Nanobody substitutions against a Prevotellaceae metal-binding protein

The target is a metal-binding protein from Prevotellaceae, possibly one domain of it: MTHGHEVLHMMEGHSYASKQELVDAIIAKFGAEERFCTCSAEDLDATELVNFLADRDKFMSTPDGGFTVNLGRMCNH

The starting nanobody, numbered sequentially like the target, is: QVQLVESGGALVQPGGSLRLSCAASGFTVSDYTMRWYRQAPGKEREWVAGMRKRSGYESYEDSVKGRFTISRDDARNTVYLQMNSLKPEDTAVYYCNVNLDEFYWGQGTQVTVSS

Backbone model:
């Protein structure tokens, strides 16, 4: 099970035009059957992880109209 | 259109049992992964248990394994959380959750475990 901060690190320096583009990138890097965890959630697939991170305000807008990771909102523990 | 309504929360003594219900509308529960989360005062909402779409594979947070059981009644479009051997640390508002185009939550049901 891959921790969601690995996905946040993958996003650094990249801009994504949509949630689906991010999901596709996660699947390409970690595999379609990979399960993810965070400090407060377990057993998420890629789509669920993206929506979980959005719900927790882990993304910020980029000037090109896309989004990327908000490093100031990364989980501490 | 999507709606989740939790019920069954109560005040119980340590060692007691409760069954929570999550009545769903606007989607079919067996087609989606259904999860329970809980939020204790001053804490973030945290995952408790899940049941995967299709297979019905159950997963549990470590502190509830062997005590809590998630189940589903497809005819009533309802998900349950059977909670046994309740402890004071299980005190929280319990939320049902589904992921569609985004995460959806119910309003929650309060569980209080106190002597």
């Amino acid at each position: 099970m891959t921790h969601g901060h690995e996905v946040l690190h993958m996003m650094e320096g990249h801009s994504y035009a949509s949630k689906q583009e991010l999901v596709d990138a996660i699947i390409a890097k970690f595999g379609a059957e990979e399960r993810f965890c965070t400090c407060s959630a377990e057993d998420l697939d890629a789509t669920e992880l993206v929506n979980f991170l959005a719900d927790r305000d882990k993304f910020m807008s980029t000037p090109d109209g896309g989004f990327t990771v908000n490093l100031g909102r990364m989980c501490n523990h | 259109q999507v709606q989740l309504v939790e019920s069954g929360g109560a005040l119980v003594q340590p060692g007691g049992s409760l069954r929570l219900s999550c009545a769903a509308s606007g989607f079919t529960v067996s087609d989606y992964t259904m999860r329970w989360y809980r939020q204790a005062p001053g804490k973030e909402r945290e995952w408790v248990a899940g049941m995967r779409k299709r297979s019905g594979y159950e997963s549990y947070e470590d502190s509830v394994k062997g005590r809590f059981t998630i189940s589903r009644d497809d005819a009533r479009n309802t998900v349950y959380l059977q909670m046994n051997s309740l402890k004071p640390e299980d005190t929280a508002v319990y939320y049902c959750n589904v992921n569609l185009d985004e995460f959806y939550w119910g309003q929650g049901t309060q569980v209080t475990v106190s002597s």

All structures and binding effects described here are computed predictions rather than measurements.

Q: Is the R35N variant predicted to bind the target worse?

A: Yes, worse. In the parent sequence, Arg35 of the binder's CDR1 forms a salt bridge with target Glu48 and a hydrogen bond to the backbone of target Asp43, despite lying near the target's own Arg35. Asparagine is shorter and neutral, so it probably cannot replace these links, and the variant has no reliable pose.

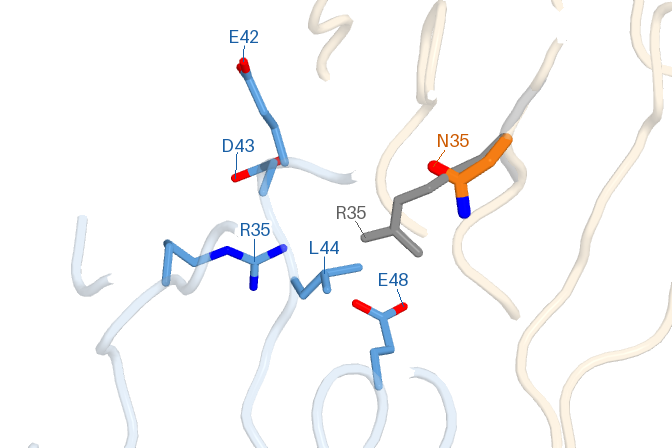
R35N overlaid on the parent's pose near target Asp43 and Glu48, with the old side chain gray, the new one orange and target residues blue. The close-ups each come from a single predicted structure, whose polar contacts are dashed; only those that persist from model to model count as bonds in the text.

Q: Would you expect R35T to help this binder engage the target?

A: No, it should hinder engagement, and no dependable pose emerges. Threonine can form hydrogen bonds but, like asparagine, lacks the reach and charge that let arginine connect the target's Asp43 strand with its Glu48 helix.

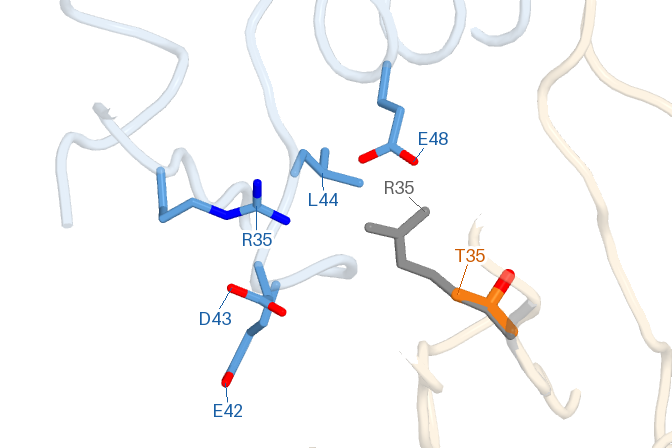
R35T overlaid on the parent's pose near target Arg35, Asp43 and Glu48.

Q: Does S59A together with F103R leave predicted binding intact?

A: No, the pair impairs it and leaves the placement uncertain. Binder Ser59 in CDR2 only grazes target Asp43, whereas Phe103 in CDR3 rests against the helical target residues Glu48, Asn51 and Phe52. Replacing that nonpolar ring with a charged group is a plausible cause, though the substitutions are not separated.

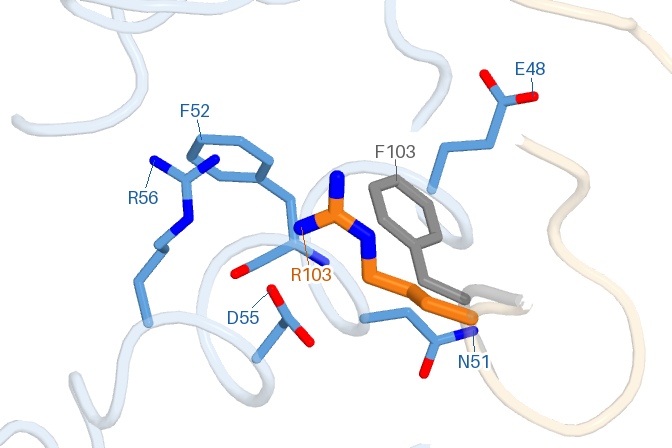
F103R overlaid on the parent's pose near target Glu48, Asn51 and Phe52.

Q: Which direction does predicted binding move with F103I?

A: Nowhere; it stays about flat, and the parent is kept. Isoleucine retains contact with target Asn51 and Phe52 and trades Glu48 for Asp55. Hydrogen bonds appear from binder Arg35, Asn99 and Leu100 to target Glu42, Glu48 and Asn51, respectively, while binder Arg45 loses its backbone bond to target Arg56. An aromatic ring therefore seems dispensable here.

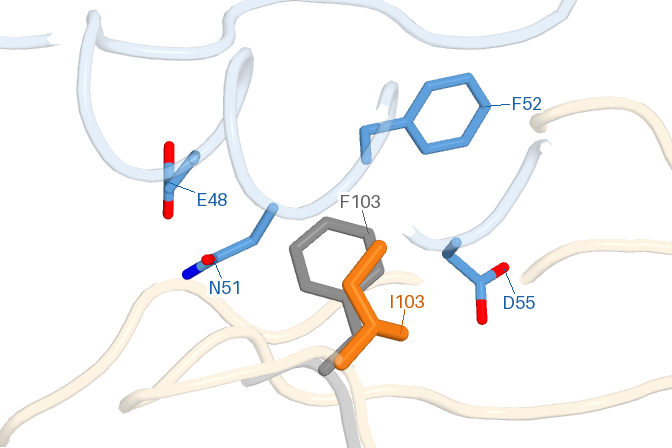
F103I beside target Asn51, Phe52 and Asp55.

Q: If we introduce L100I and F103W, should we expect the binder to improve?

A: No, expect a decline, with no trustworthy pose. Binder Leu100 makes only slight contact with target Asn51, and isoleucine moves its branch nearer the CDR3 backbone. Tryptophan may be too large for the spot Phe103 occupies against target Phe52. Either substitution could be responsible.

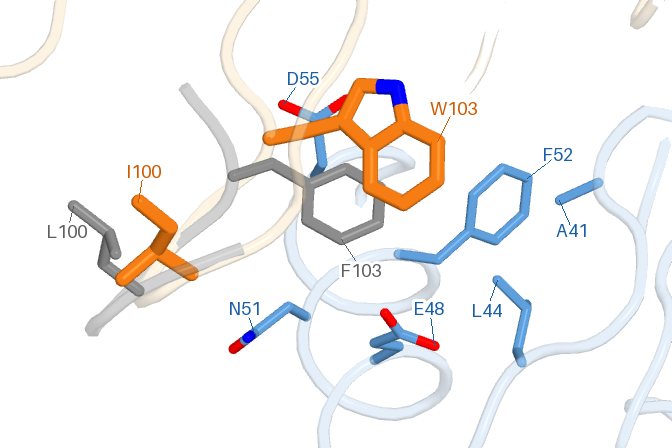
L100I and F103W near target Glu48, Asn51 and Phe52.

Q: What is the expected binding outcome of D101P with F103L, relative to the parent sequence?

A: Likely impaired, and the pose is unresolved. Binder Asp101 lightly brushes target Lys19 and Asn51, and proline would restrict the CDR3 backbone there. Leucine changes the shape presented to target Phe52. Since isoleucine is tolerated at 103, proline is a reasonable suspect, but it is not tested alone.

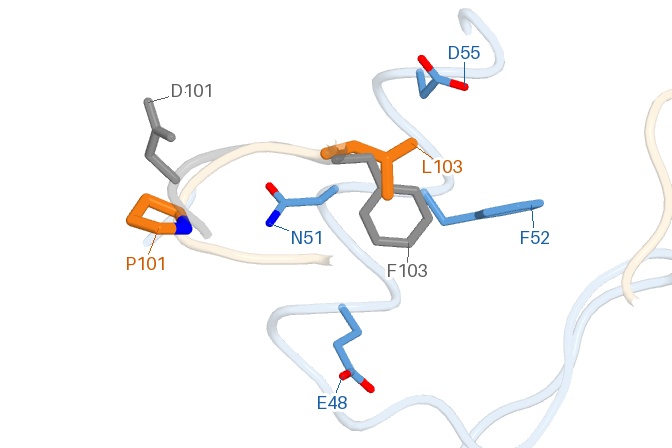
D101P and F103L near target Asn51, Phe52 and Asp55.

Q: Is the R52D variant predicted to bind the target worse?

A: Yes, worse, with no convincing pose. Binder Arg52 in CDR2 forms a salt bridge with target Asp43 and lies against target Arg35. Aspartate removes the like-charge pairing with that arginine but creates one with Asp43, suggesting that the salt bridge matters more than the nearby positive charge.

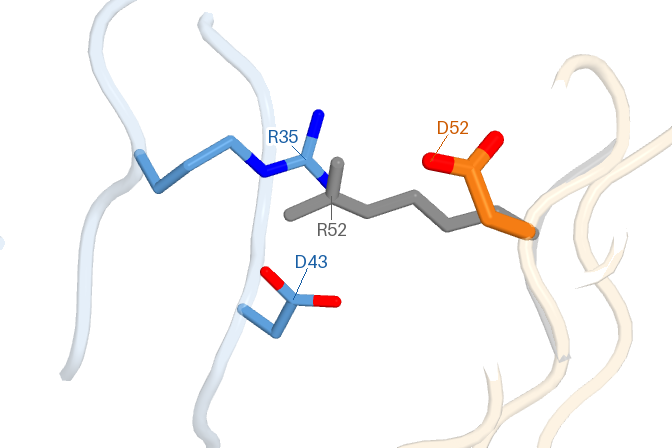
R52D overlaid on the parent's pose near target Arg35 and Asp43.

Q: Would you expect E102D to help this binder engage the target?

A: Yes, it should help greatly, and this variant becomes the parent. Glu102 in CDR3 only skims target Lys19 and Asn51, whereas Asp102 forms a salt bridge with Lys19. In this loop, the shorter side chain may position the same charge better. Binder Thr33 also gains contact with target Glu48, and binder Arg35 bonds to the target's Glu42 backbone, while Asn99 stops packing against target Asn51. The gain may thus extend beyond the salt bridge.

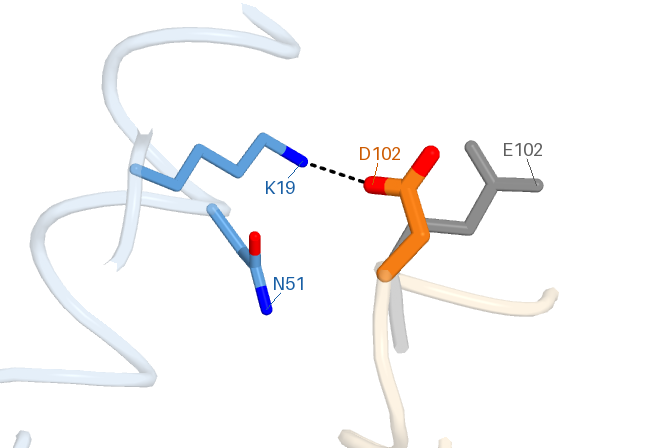
E102D beside target Lys19 and Asn51.

Q: Does N99S leave predicted binding intact?

A: Yes, and it improves it, so Ser99 is carried forward. Like asparagine, serine at this CDR3 position touches target Glu48 and hydrogen-bonds to Asn51. The backbones of binder Leu100 and Asp101 now bond to target Asn51 and Lys19, respectively, although the recently gained Thr33 and Arg35 contacts disappear. The smaller side chain may let the loop settle against the target.

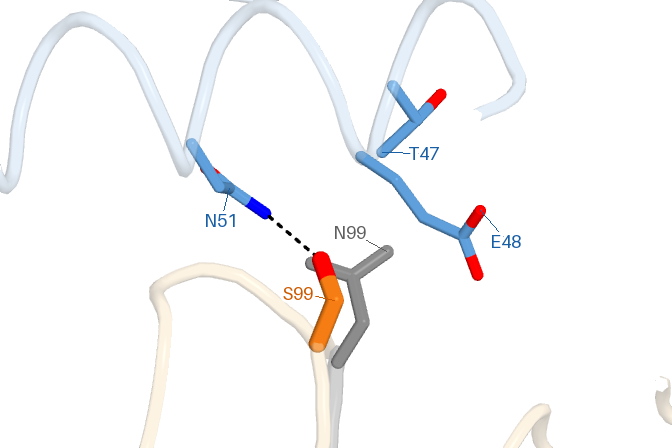
N99S beside target Thr47, Glu48 and Asn51.

Q: Which direction does predicted binding move with S30R?

A: It stays roughly level, and the parent keeps Ser30. Neither serine nor arginine at this CDR1 position contacts the target consistently, so the added charge apparently finds no partner.

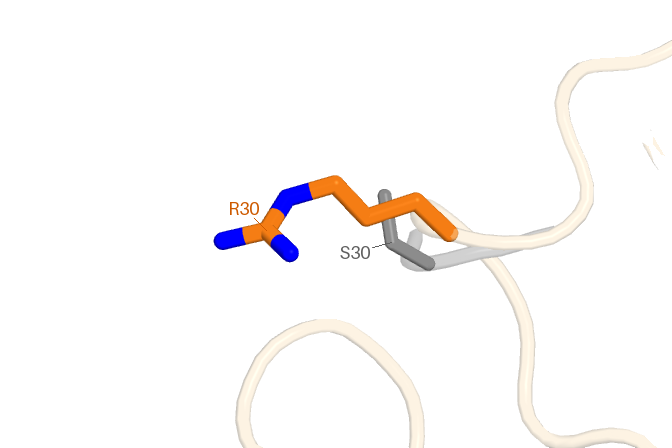
S30R, with no target residue close enough to be drawn.

Q: If we introduce R35N into the current parent, should we expect the binder to improve?

A: No, expect a steep decline, again without a reliable pose. Binder Arg35 still links the target's Asp43 backbone and Glu48, and the CDR3 improvements do not appear to compensate for losing it.

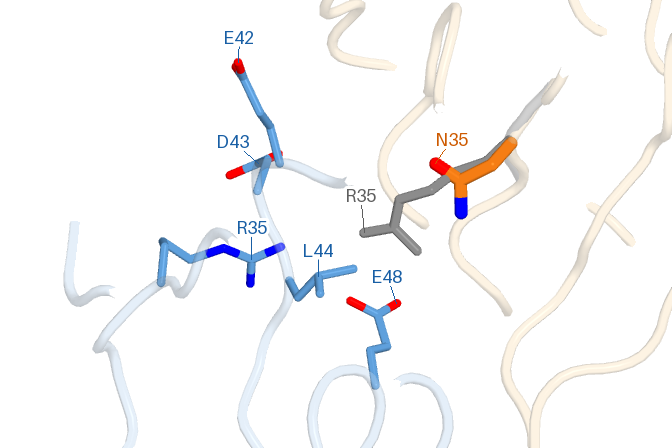
R35N overlaid on the current parent's pose near target Asp43 and Glu48.

Q: What is the expected binding outcome of S99T with F103H, relative to the parent sequence?

A: Likely much impaired, with the placement uncertain. Threonine adds a methyl group where binder Ser99 meets target Glu48 and Asn51. Histidine puts a more polar ring where Phe103 now contacts target Glu48, Asn51, Phe52 and Asp55. Crowding or poorer nonpolar packing could contribute, and this variant cannot distinguish them.

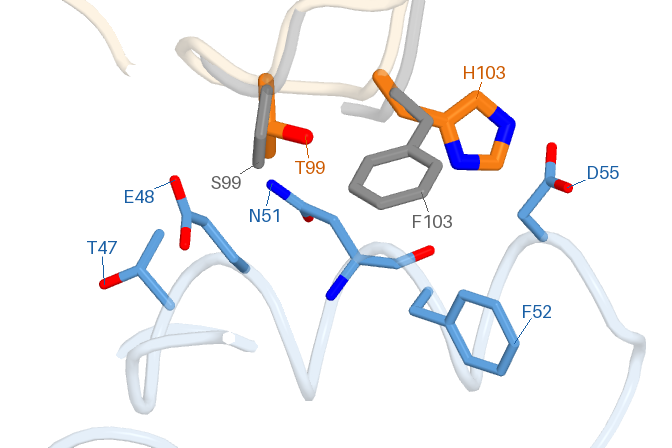
S99T and F103H overlaid on the parent's pose near target Glu48, Asn51 and Phe52.

Q: Is the variant with R54G and D102R predicted to bind the target worse?

A: No, better, and both substitutions enter the parent. Binder position 54 in CDR2 has no consistent target contact before or after. Arg102 gives up the salt bridge with target Lys19 and only brushes Lys19 and Asn51, while Ser99 loses its packing against target Glu48. These contacts do not explain the gain, and neither substitution can be credited alone. The Lys19 salt bridge is evidently not required in this setting.

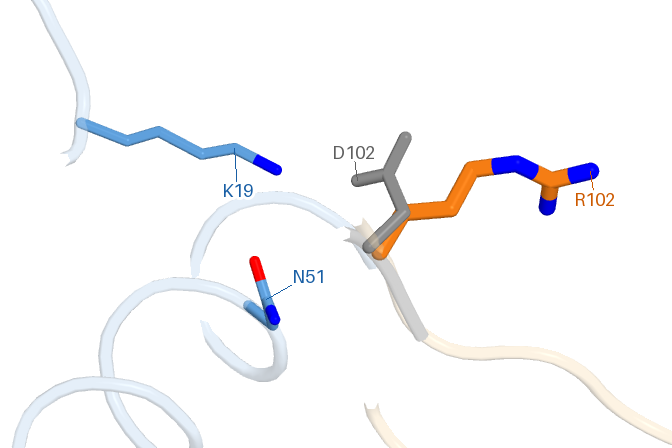
D102R beside target Lys19 and Asn51.

Q: Would you expect R35V with R52W to help this binder engage the target?

A: No, it should hinder engagement severely, and no credible pose results. Valine and tryptophan cannot form the salt bridges that binder Arg35 and Arg52 make with target Glu48 and Asp43. Their separate effects are unknown, but this acidic patch seems poorly served by hydrophobic replacements.

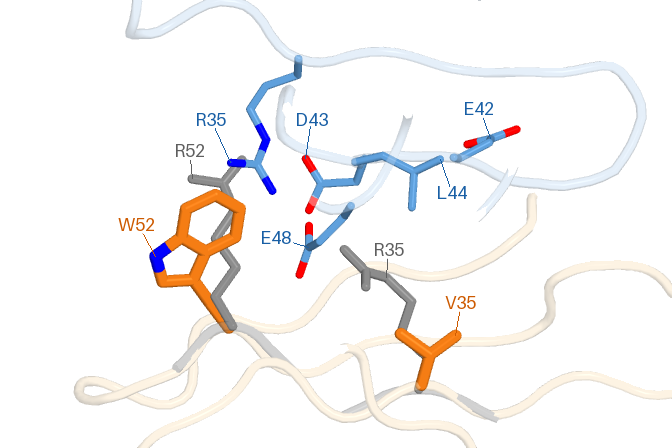
R35V and R52W overlaid on the parent's pose near target Arg35, Asp43 and Glu48.

Q: Does S99T alone leave predicted binding intact?

A: No, it impairs it heavily and leaves the pose in doubt. Threonine retains a hydroxyl like the one Ser99 offers target Asn51, so its extra methyl is the likely problem. Because the larger asparagine is accommodated in earlier parents, branching near the backbone may matter more than size alone.

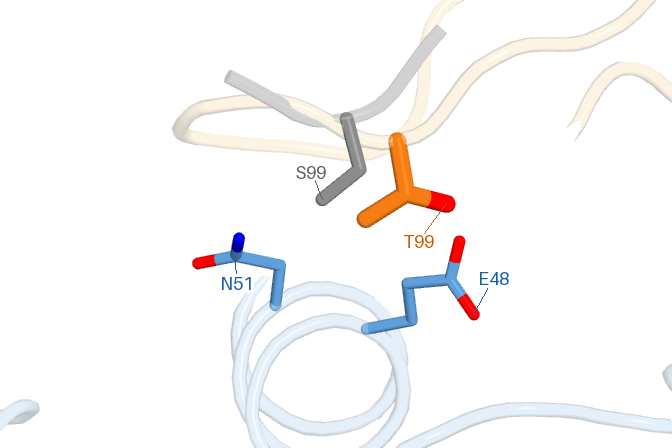
S99T beside target Glu48 and Asn51.

Q: Which direction does predicted binding move with T33I and R102H?

A: Sharply downward, with no dependable pose. Binder Thr33 in CDR1 grazes target Glu48, and Arg102 grazes target Lys19 and Asn51. Isoleucine might be unwelcome beside the charged Glu48, but such faint contacts neither explain the size of the drop nor identify the responsible substitution.

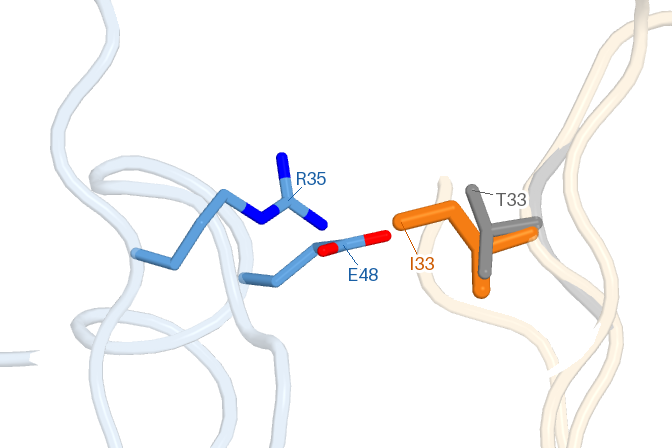
T33I overlaid on the parent's pose near target Arg35 and Glu48.

Q: If we introduce R35S, should we expect the binder to improve?

A: No, expect a large decline. Serine loses the links to target Asp43 and Glu48 and makes no lasting contact, and the binder shifts position. Together with the asparagine and threonine variants, this suggests that the long, positive side chain helps fix the binding orientation.

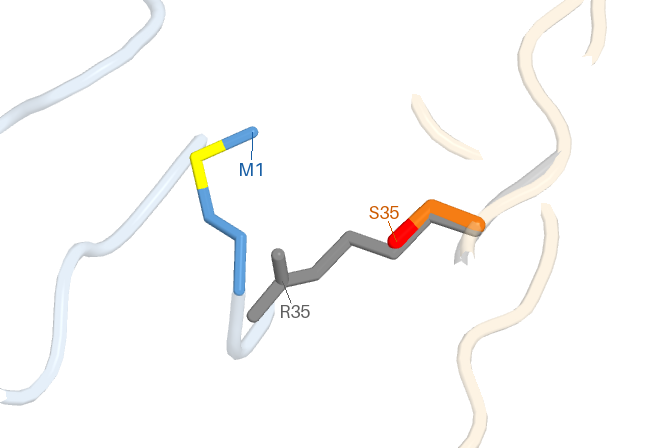
R35S near target Met1, with the parent binder overlaid on the variant's pose.

Q: What is the expected binding outcome of S99Y, relative to the parent sequence?

A: Likely much impaired. Tyr99 still hydrogen-bonds to target Asn51 and adds packing against Glu48 and Asn51, but the binder moves. In its framework, Glu44 loses a salt bridge with target Arg56, Arg45 loses a backbone bond to Arg56, and Trp47 loses its backbone pairing with target Ser40. The bulky ring seems to gain local contact at the expense of the wider fit.

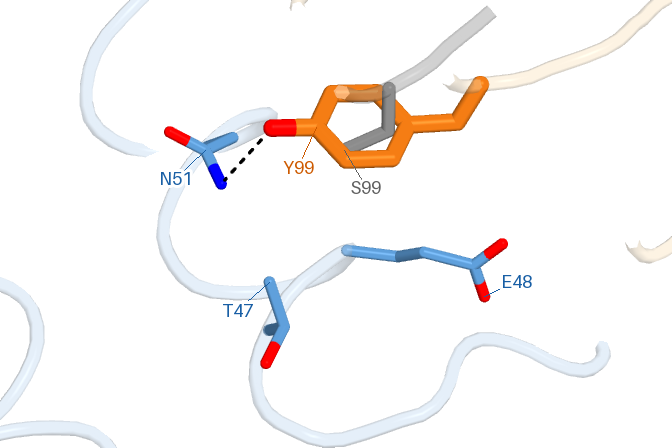
S99Y beside target Thr47, Glu48 and Asn51.

Q: Is the D101R variant predicted to bind the target worse?

A: Yes, worse, so the parent keeps Asp101. The backbone hydrogen bond from binder position 101 to target Lys19 survives, so the direct contacts do not explain the decline. Another positive charge near Lys19 and binder Arg102 may be unfavorable.

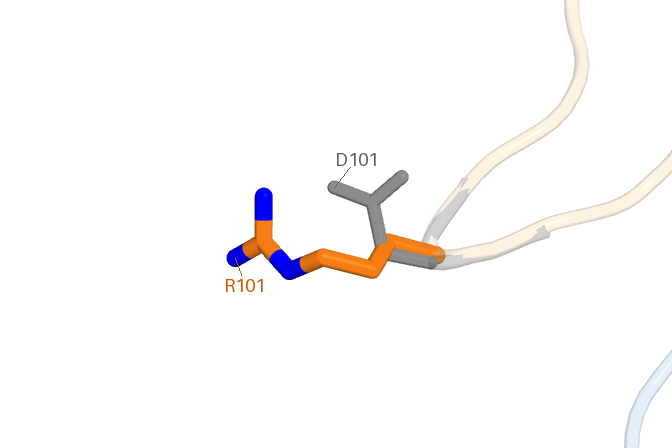
D101R, with no target residue close enough to be drawn.

The best design carries R54G, N99S and E102R relative to the start, with position 102 changed by way of aspartate. It is predicted to bind far better than the starting nanobody, and its modelled interface is confident. Its sequence is: QVQLVESGGALVQPGGSLRLSCAASGFTVSDYTMRWYRQAPGKEREWVAGMRKGSGYESYEDSVKGRFTISRDDARNTVYLQMNSLKPEDTAVYYCNVSLDRFYWGQGTQVTVSS

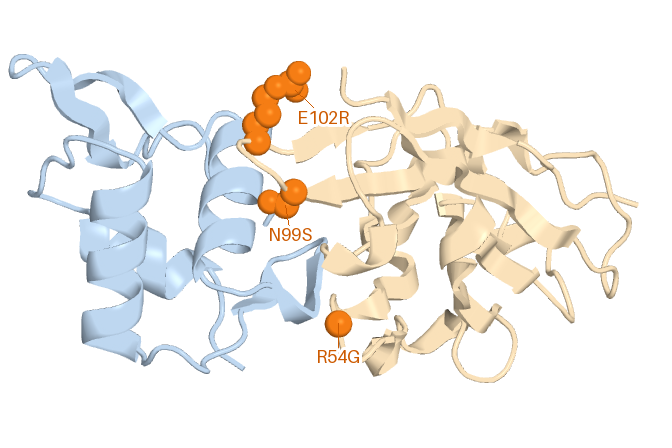
The final complex, with the target pale blue, the binder pale orange and the side chains that differ from the start as orange spheres.

For this target, the predictions favor long, positive side chains at binder positions 35 and 52, facing target Glu48 and Asp43. They also favor keeping the binder's framework seated, with Glu44 and Arg45 against target Arg56, Glu46 and Trp47 along target Ser40 to Glu42, and Trp105 on target Asp55.

In CDR3, they favor a small, unbranched polar residue at 99, with serine the best of those tried, and a loop whose backbone at 100 and 101 reaches target Asn51 and Lys19. Position 103 suits phenylalanine or isoleucine against target Phe52; the other replacements there occur only in pairs. Position 102 has no simple charge rule, since both aspartate and arginine appear in improved variants. The changes to avoid, by these predictions, are short neutral residues at 35, an acid at 52, branching or bulk at 99, and arginine at 101.